# Redesigning a nanobody against a leucine-rich repeat protein

The target was a leucine-rich repeat domain-containing protein from Triparma laevis.

Target sequence: MAYKIVVVDIPEGVESIGKAAFMNCVSLTTVSFPKTLTSIGARSFYQCSSLDNVDLLHTNLKQLGHQAFHFCWNLKSMTIPDSLQTLEPGVFDECPKLVPSKVGFYDSNAVVAHL

Starting nanobody, numbered sequentially: QVQLQESGGGLVMTGGSLRLSCAVSGRTYSSYPVAWFRQAPGKEREFVSGMVWDSGITYSADSVKDRFTISRDKTKNTVYLQMNSLKPEDTAVYYCAALLYYDEDWVYDPMFYDYWGQGTQVTVSS

Predicted complex (target, then binder):
Amino acid sequence: MAYKIVVVDIPEGVESIGKAAFMNCVSLTTVSFPKTLTSIGARSFYQCSSLDNVDLLHTNLKQLGHQAFHFCWNLKSMTIPDSLQTLEPGVFDECPKLVPSKVGFYDSNAVVAHL
Amino acid sequence: QVQLQESGGGLVMTGGSLRLSCAVSGRTYSSYPVAWFRQAPGKEREFVSGMVWDSGITYSADSVKDRFTISRDKTKNTVYLQMNSLKPEDTAVYYCAALLYYDEDWVYDPMFYDYWGQGTQVTVSS
């Protein structure tokens, strides 16, 4: 993406964020996710290096794709709803500011293994 | 988390051969591509040859597929590029790269590769 996007408000009714949709959006700091969201594609927020907090708790998320937040260097916290049962590989890889206690997920051992 | 170290570059005469090595270390997932890219002066980085680590399936650019062979040694965590019948147009810095997510279109595009080596110079003289 050639332009510097800082804030994204994904409209209600959107059910999926496509593979690599916001890949390399290095200025993106804030994303608002709709309640209708069920899937986030592989690498959709790959190298969103300014993204600092992600709240997915209110969504109906069922799929969180491979490496979805890989290289999110400023990511400090994330909440994930109970509808998501497993973590794909690499979702939090290279997220040095994200510690297990700041990730809300029902299987805390999966969080530790990813971080 | 993944580190790649190339070696084996150098100066070779037209028609000669070189074998490049790429040692892979760190955290990897299962089925992941490892590929060689090259960049000649003033040109964009281009795909040369790659393989899916687990399966051993290989893929190569048409311009090199008859001359270059990619292989691996699982015990050394190393990928090799055997380059035969070298031509002056093969002169470039060769990079090893790892893509920790397999996608049939992404494997050819350097933009999608997660980790890169430092590069090794190959110079083919006439």

All structures and outcomes here were predicted by computer, and none was measured.

## CDR3 and the target's Arg43

The first mutant was Leu99Phe/Phe112Trp, in the binder's CDR3 loop. Leu99 had grazed the target's Arg43, while Phe112 had rested on target Met23 and hydrogen-bonded to Arg43 through its backbone. The mutant's predicted grip was looser than before, so the starting design remained the incumbent, the best so far. No reliable pose emerged to show whether the added bulk was responsible.

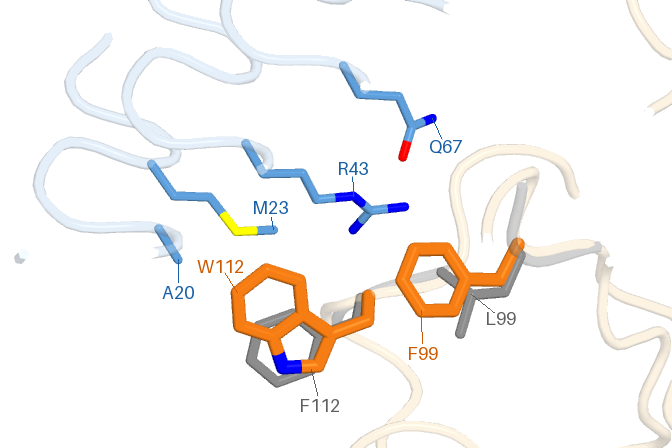
Leu99Phe/Phe112Trp overlaid on the incumbent's pose near target Met23 and Arg43, with old side chains gray, new ones orange and target residues blue. Only one of the repeated predictions is pictured each time, with dashes for its possible hydrogen bonds; the description keeps to bonds found in a majority of the models.

Val34Glu/Leu100Gly/Tyr101Pro/Trp106Tyr came next. Val34, in CDR1, had no steady target contact, but Leu100's backbone had bonded to target His66, Tyr101 had leaned on target Ala42 and His66, and Trp106 had covered target Lys19, Ala20 and Arg43. My read was a probable loss in predicted affinity. The binder could not be placed confidently, perhaps because glycine and proline altered the loop's shape.

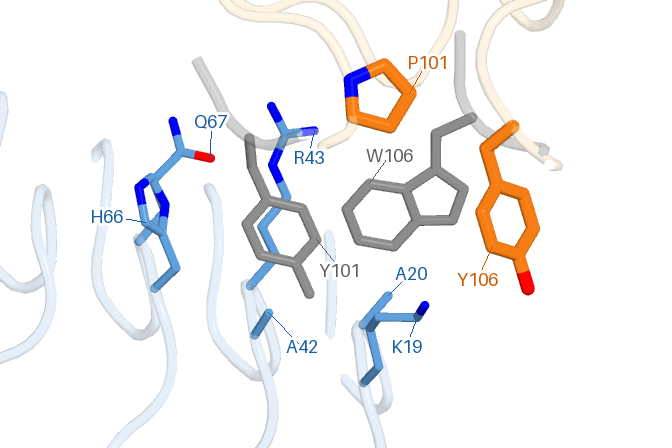
Tyr101Pro and Trp106Tyr overlaid on the incumbent's pose near target Lys19, Ala42 and His66.

Leu99Ile/Tyr101Leu/Phe112Pro/Tyr115Leu revisited three of those positions and added Tyr115, which had hydrogen-bonded to target His70 and Glu94 and lain against Phe71. The prediction was a regression from the incumbent. The pose was uncertain, but removing three aromatic rings plausibly cost packing surface.

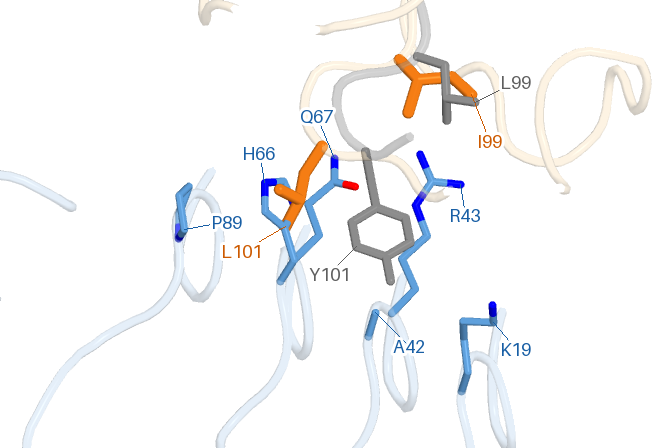
Tyr101Leu and Leu99Ile overlaid on the incumbent's pose near target Ala42, Arg43 and His66.

## CDR1 and CDR2

Pro33Val/Ile57Arg changed one residue in CDR1 and one in CDR2, neither in steady contact with the target. The modelled grip was tighter, and this mutant became the incumbent.

The new residues made no lasting contact either. Elsewhere, binder Tyr29 and Leu100 lost their hydrogen bonds to target Gly90 and His66, respectively, and binder Trp106 came off target Ala20. The contacts did not explain the gain.

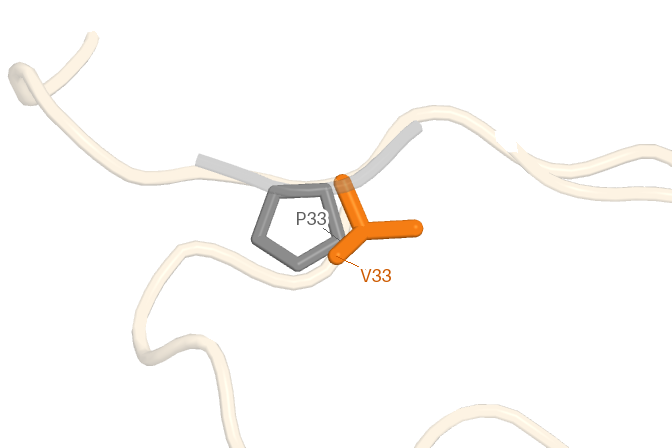
Pro33Val, with no target residue close enough to draw.

## Along CDR3

With Val33 and Arg57 carried forward, Leu100Ile/Tyr101Pro/Asp103Glu/Phe112Tyr followed. Leu100 had only brushed the target, Tyr101 had touched target Lys19, Ala42 and His66, Asp103 had formed a salt bridge with that lysine, and Phe112 had sat on target Met23. The calculation pointed to a large loss in affinity. It gave no dependable pose, though proline at 101 may again have distorted the loop.

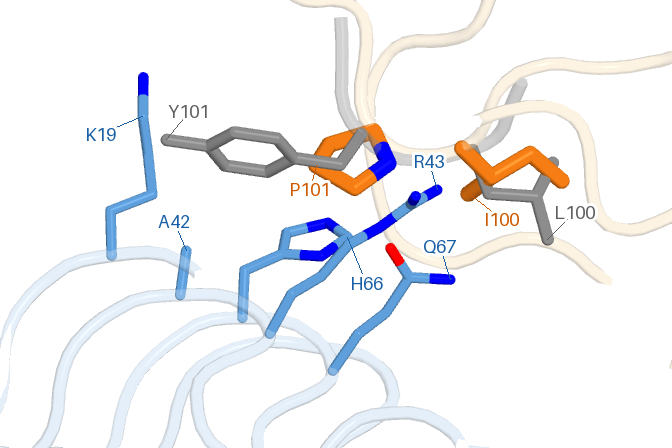
Tyr101Pro and Leu100Ile overlaid on the incumbent's pose near target Lys19, Ala42 and His66.

Leu100Gly/Asp114Gly removed the side chains of the lightly engaged Leu100 and of Asp114, which had a salt bridge to target Arg43 and hydrogen bonds to target Tyr46 and Gln67. This was a large predicted regression, with no clear binding arrangement. Losing the carboxylate was a likely cause, although two glycines could also have slackened the loop.

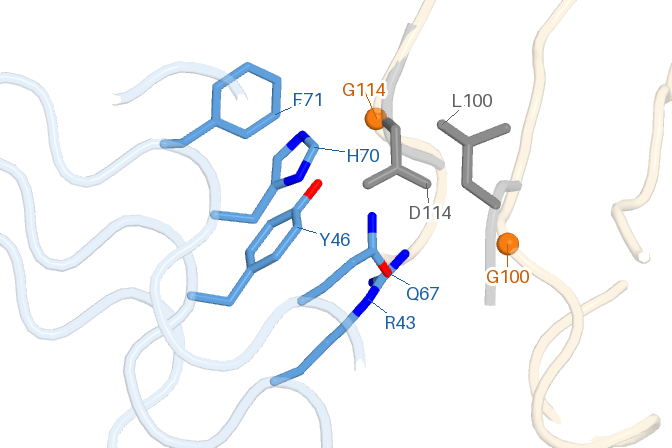
Leu100Gly/Asp114Gly overlaid on the incumbent's pose near target Arg43, Tyr46 and Gln67.

## The tyrosines facing target Asp93 and Glu94

Tyr29Phe/Phe112Tyr/Tyr113Asn/Tyr115Leu altered four rings. Tyr29, in CDR1, had hydrogen-bonded to target Asp93 and nestled around Pro89. Phe112 had met target Met23, Tyr113 had skimmed target Tyr46, and Tyr115 had engaged target Phe71 and Glu94. The computed grip was far looser, and the pose unresolved. Neither Phe29 nor Leu115 had a hydroxyl to offer the target's acids, which may have mattered.

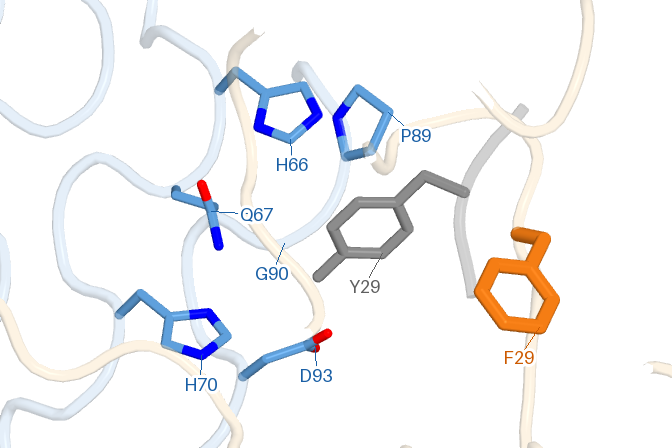
Tyr29Phe overlaid on the incumbent's pose near target Pro89 and Asp93.

Tyr29Phe/Asp103Ser/Phe112Ala/Tyr115Phe replaced the binder's partners for target Asp93, Lys19, Met23 and Glu94, in that order. I read the prediction as a steep drop in affinity. Without a trustworthy structure, the missing hydroxyls, the lost charge and the smaller residue at 112 were all suspects.

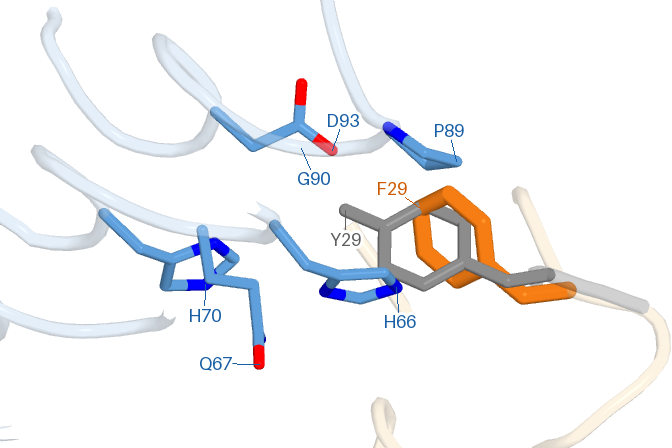
Tyr29Phe overlaid on the incumbent's pose beside target His66, Gly90 and Asp93.

## The rings and acids of CDR3

In Leu100Gln/Tyr101His/Trp106Phe/Met111Val, the outgoing leucine and methionine had made only glancing contacts. Tyr101 had lain against target Lys19, Ala42 and His66, and Trp106 against target Lys19 and Arg43. The mutant was predicted to fall far behind the incumbent. Its placement was unreliable, but more polar residues at 100 and 101 may have suited this surface poorly.

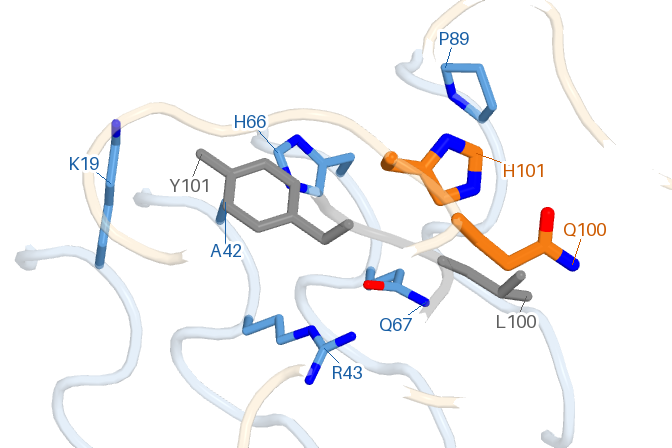
Tyr101His and Leu100Gln near target Ala42, His66 and Gln67.

Asp103Thr/Asp114Ser neutralized the two binder acids that had paired with target Lys19 and Arg43. The expected grip was much weaker, and no convincing complex appeared. Short hydroxyl side chains can hydrogen-bond but cannot form salt bridges, so charge probably mattered at one or both sites.

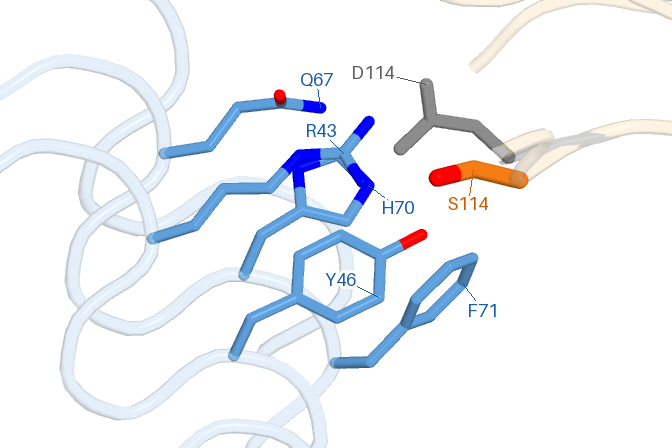
Asp114Ser overlaid on the incumbent's pose near target Arg43, Tyr46 and Gln67.

Leu100Ile/Phe112Leu/Tyr113Leu/Asp114Asn changed two marginal contacts, at 100 and 113, along with the ring on target Met23 and the acid on target Arg43. Predicted affinity fell sharply, and the binder's position was left in doubt. Asparagine keeps aspartate's size without its charge, so the result fitted a need for the salt bridge without isolating it.

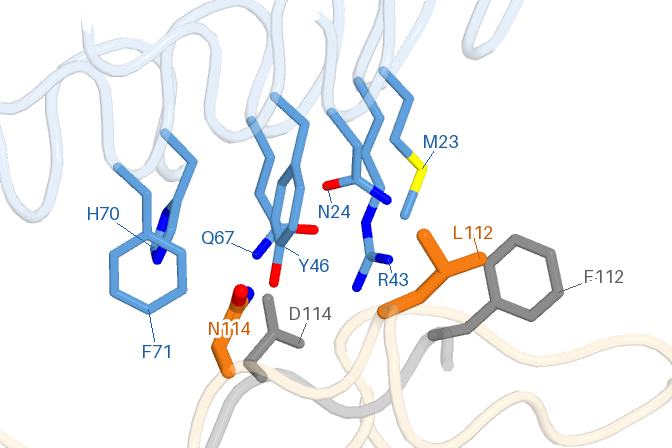
Asp114Asn and Phe112Leu overlaid on the incumbent's pose near target Met23, Arg43 and Tyr46.

Tyr101Phe/Trp106Phe/Phe112Trp/Tyr113Trp exchanged aromatics for other aromatics. Tyr101 had touched target Lys19, Ala42 and His66, and Trp106 target Lys19 and Arg43. Phe112 had rested on target Met23, while Tyr113 had just reached target Tyr46. The prediction was a large improvement, and all four substitutions passed into a new incumbent.

Phe101 now lay against target His66, Gln67 and Pro89. Trp112 spread across target Ala20, Met23 and Arg43, keeping the backbone hydrogen bond to Arg43. Phe106 retained only target Lys19, and Trp113 still just brushed target Tyr46. Binder Tyr115 gained packing against target His70, while binder Tyr29 withdrew from target His66 and Gly90.

One reading was that the larger ring at 112 took over surface freed by the smaller ring at 106. That could explain why Phe112Trp had fared worse in the first mutant, which kept Trp106, but no single substitution could be credited.

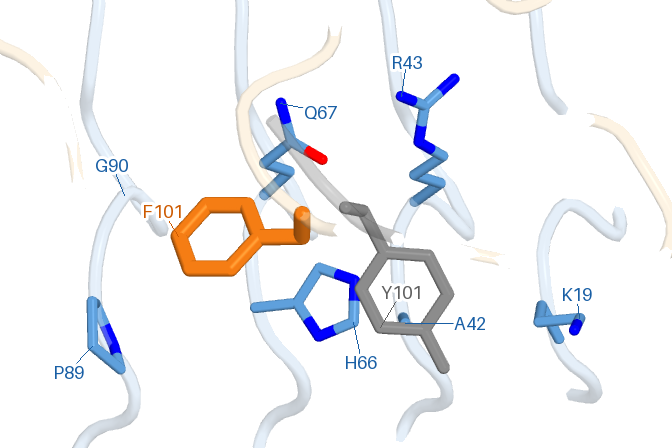
Tyr101Phe near target His66, Gln67 and Pro89.

## Around the base of CDR3

On that background came Tyr29Phe/Leu99Ile/Phe101Trp/Asp114Glu. Tyr29 had bonded to target Asp93, Leu99 had grazed target Arg43, Phe101 had occupied the patch around target His66, and Asp114 had linked target Arg43, Tyr46 and Gln67. The modelled grip was far looser, with no credible pose. Glutamate kept the charge, so its extra length may have hurt, as might the bulkier Trp101 or the missing hydroxyl at 29.

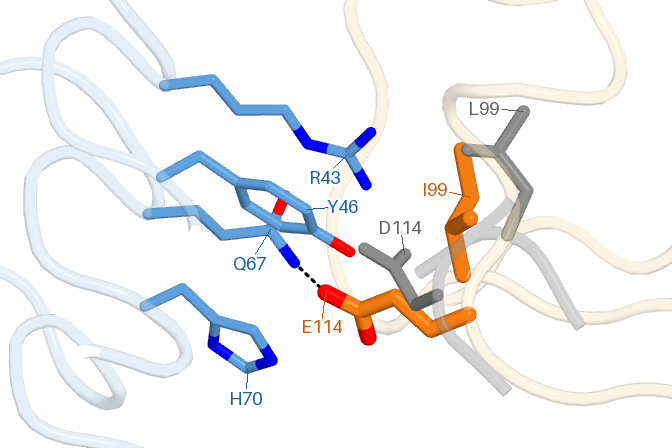
Asp114Glu and Leu99Ile near target Arg43, Tyr46 and Gln67.

Tyr29Lys/Phe106Tyr/Asp114Leu/Tyr115Met replaced residues that had contacted target Asp93, Lys19, Arg43 and Glu94, respectively. My read was a heavy loss in predicted affinity. The geometry was uncertain, but leucine could reproduce none of Asp114's polar bonds, which probably contributed.

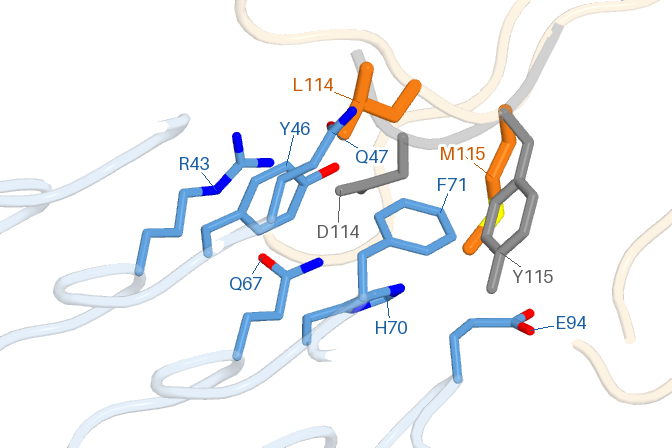
Asp114Leu and Tyr115Met overlaid on the incumbent's pose near target Arg43, Phe71 and Glu94.

Phe101Ser/Phe106Trp/Asp114Ala/Tyr115Phe changed the rings on target His66 and Lys19, the acid on target Arg43, and the tyrosine bonded to target His70 and Glu94. It was computed to be a major step back from the incumbent and could not be positioned reliably. Tryptophan at 106 had been accommodated in earlier designs, though it may have crowded Trp112 here, and the other substitutions all removed contacting groups.

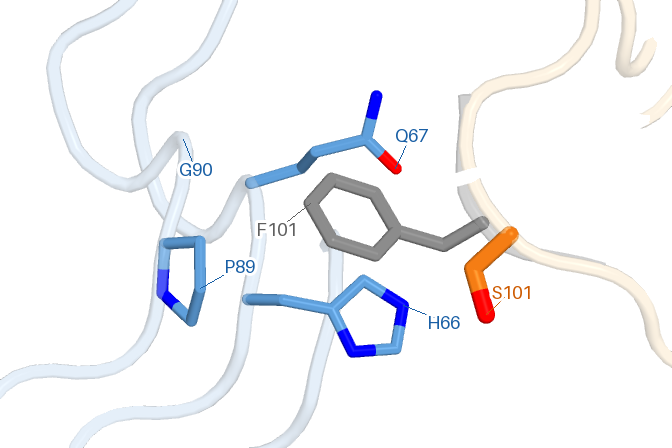
Phe101Ser overlaid on the incumbent's pose near target His66, Gln67 and Pro89.

Tyr32Phe/Leu99Phe involved a CDR1 tyrosine with no steady target contact and the leucine that skimmed target Arg43. The predicted grip was about the same as before, so the incumbent stayed.

Phe32 still made no lasting contact, and Phe99 only grazed Arg43. Binder Arg27 gained a salt bridge to target Asp93, and binder Met111 settled against target Met23, without a clear net benefit. Both substituted positions seemed peripheral enough to accept phenylalanine in this background.

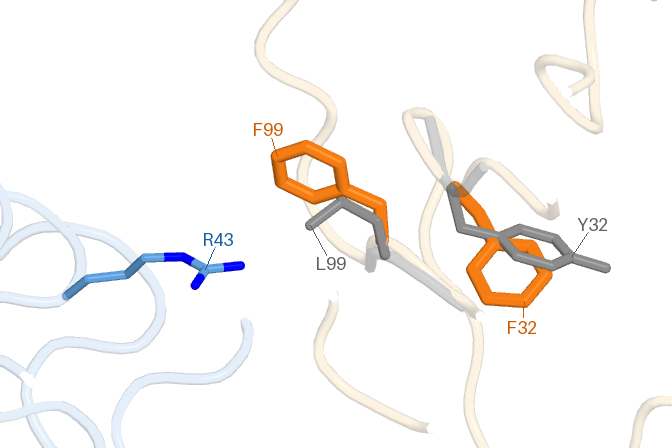
Tyr32Phe/Leu99Phe, shown with target Arg43.

Leu99Phe/Phe106Lys/Asp114Ile/Tyr115Phe combined the same substitution at 99 with changes to the partners of target Lys19, Arg43 and Glu94. Expected affinity dropped a long way, and no firm pose resulted. Lys106 may have repelled target Lys19, compounding the loss of polar groups at 114 and 115.

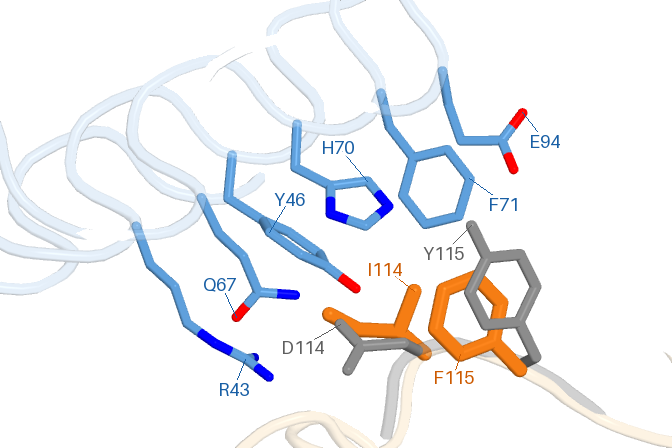
Asp114Ile and Tyr115Phe overlaid on the incumbent's pose near target Arg43, His70 and Glu94.

Leu99Arg/Phe106Tyr/Asp114Thr/Tyr115Val altered the same positions: 99 and 114 at target Arg43, 106 at target Lys19, and 115 at target His70, Phe71 and Glu94. The prediction was a large regression from the incumbent, with the complex poorly defined. Adding a positive charge near Arg43 while removing its acidic partner was probably unfavorable, as was losing the ring at 115.

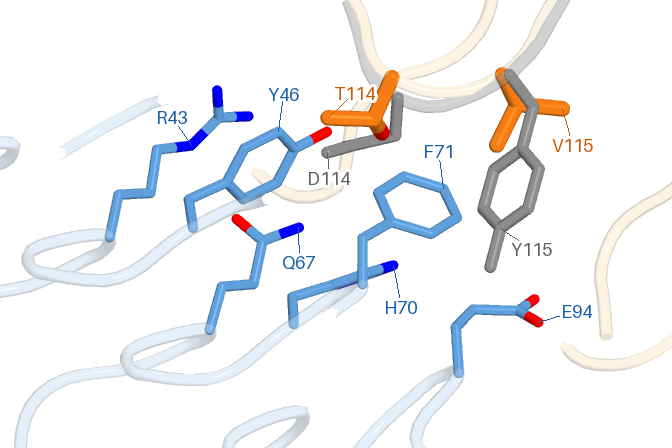
Asp114Thr and Tyr115Val overlaid on the incumbent's pose near target Arg43, Tyr46 and Phe71.

## The whole interface

The best design was Pro33Val/Ile57Arg/Tyr101Phe/Trp106Phe/Phe112Trp/Tyr113Trp. It was predicted to bind far better than the starting nanobody, with moderate confidence in its interface.

Final sequence: QVQLQESGGGLVMTGGSLRLSCAVSGRTYSSYVVAWFRQAPGKEREFVSGMVWDSGRTYSADSVKDRFTISRDKTKNTVYLQMNSLKPEDTAVYYCAALLFYDEDFVYDPMWWDYWGQGTQVTVSS

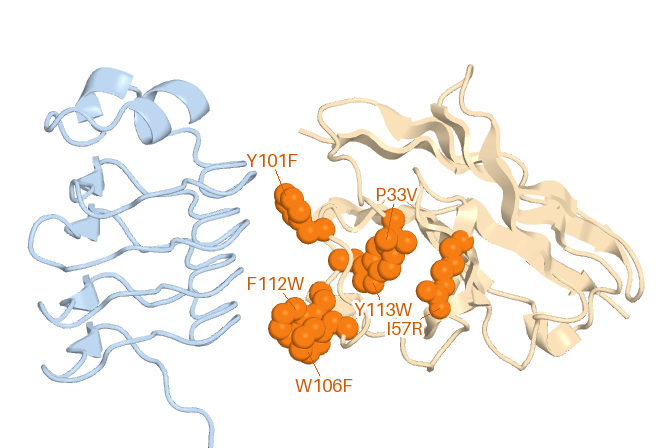
The final complex, with the target pale blue, the binder pale orange and side chains that differ from the start as orange spheres.

The predictions favored a binder that kept its polar contacts: Asp114 against target Arg43, Tyr46 and Gln67, Asp103 against target Lys19, Tyr29 against target Pro89 and Asp93, and Tyr115 against target His70, Phe71 and Glu94. The backbone of binder Gln1 also bonded to Glu94. Every mutant that altered one of those aspartates or tyrosines fared worse, although none altered one alone.

Around them, the predictions favored aromatic packing, best supplied by the combination of Phe101 on target His66, Gln67 and Pro89, Phe106 on target Lys19, and Trp112 across target Ala20, Met23 and Arg43, with Trp113 at the edge. Val33 and Arg57 helped as a pair, for no visible reason. The combinations to avoid were those that put glycine or proline into CDR3, replaced its contacting rings with non-aromatic side chains, neutralized or lengthened the two aspartates, or stripped the hydroxyls from Tyr29 and Tyr115.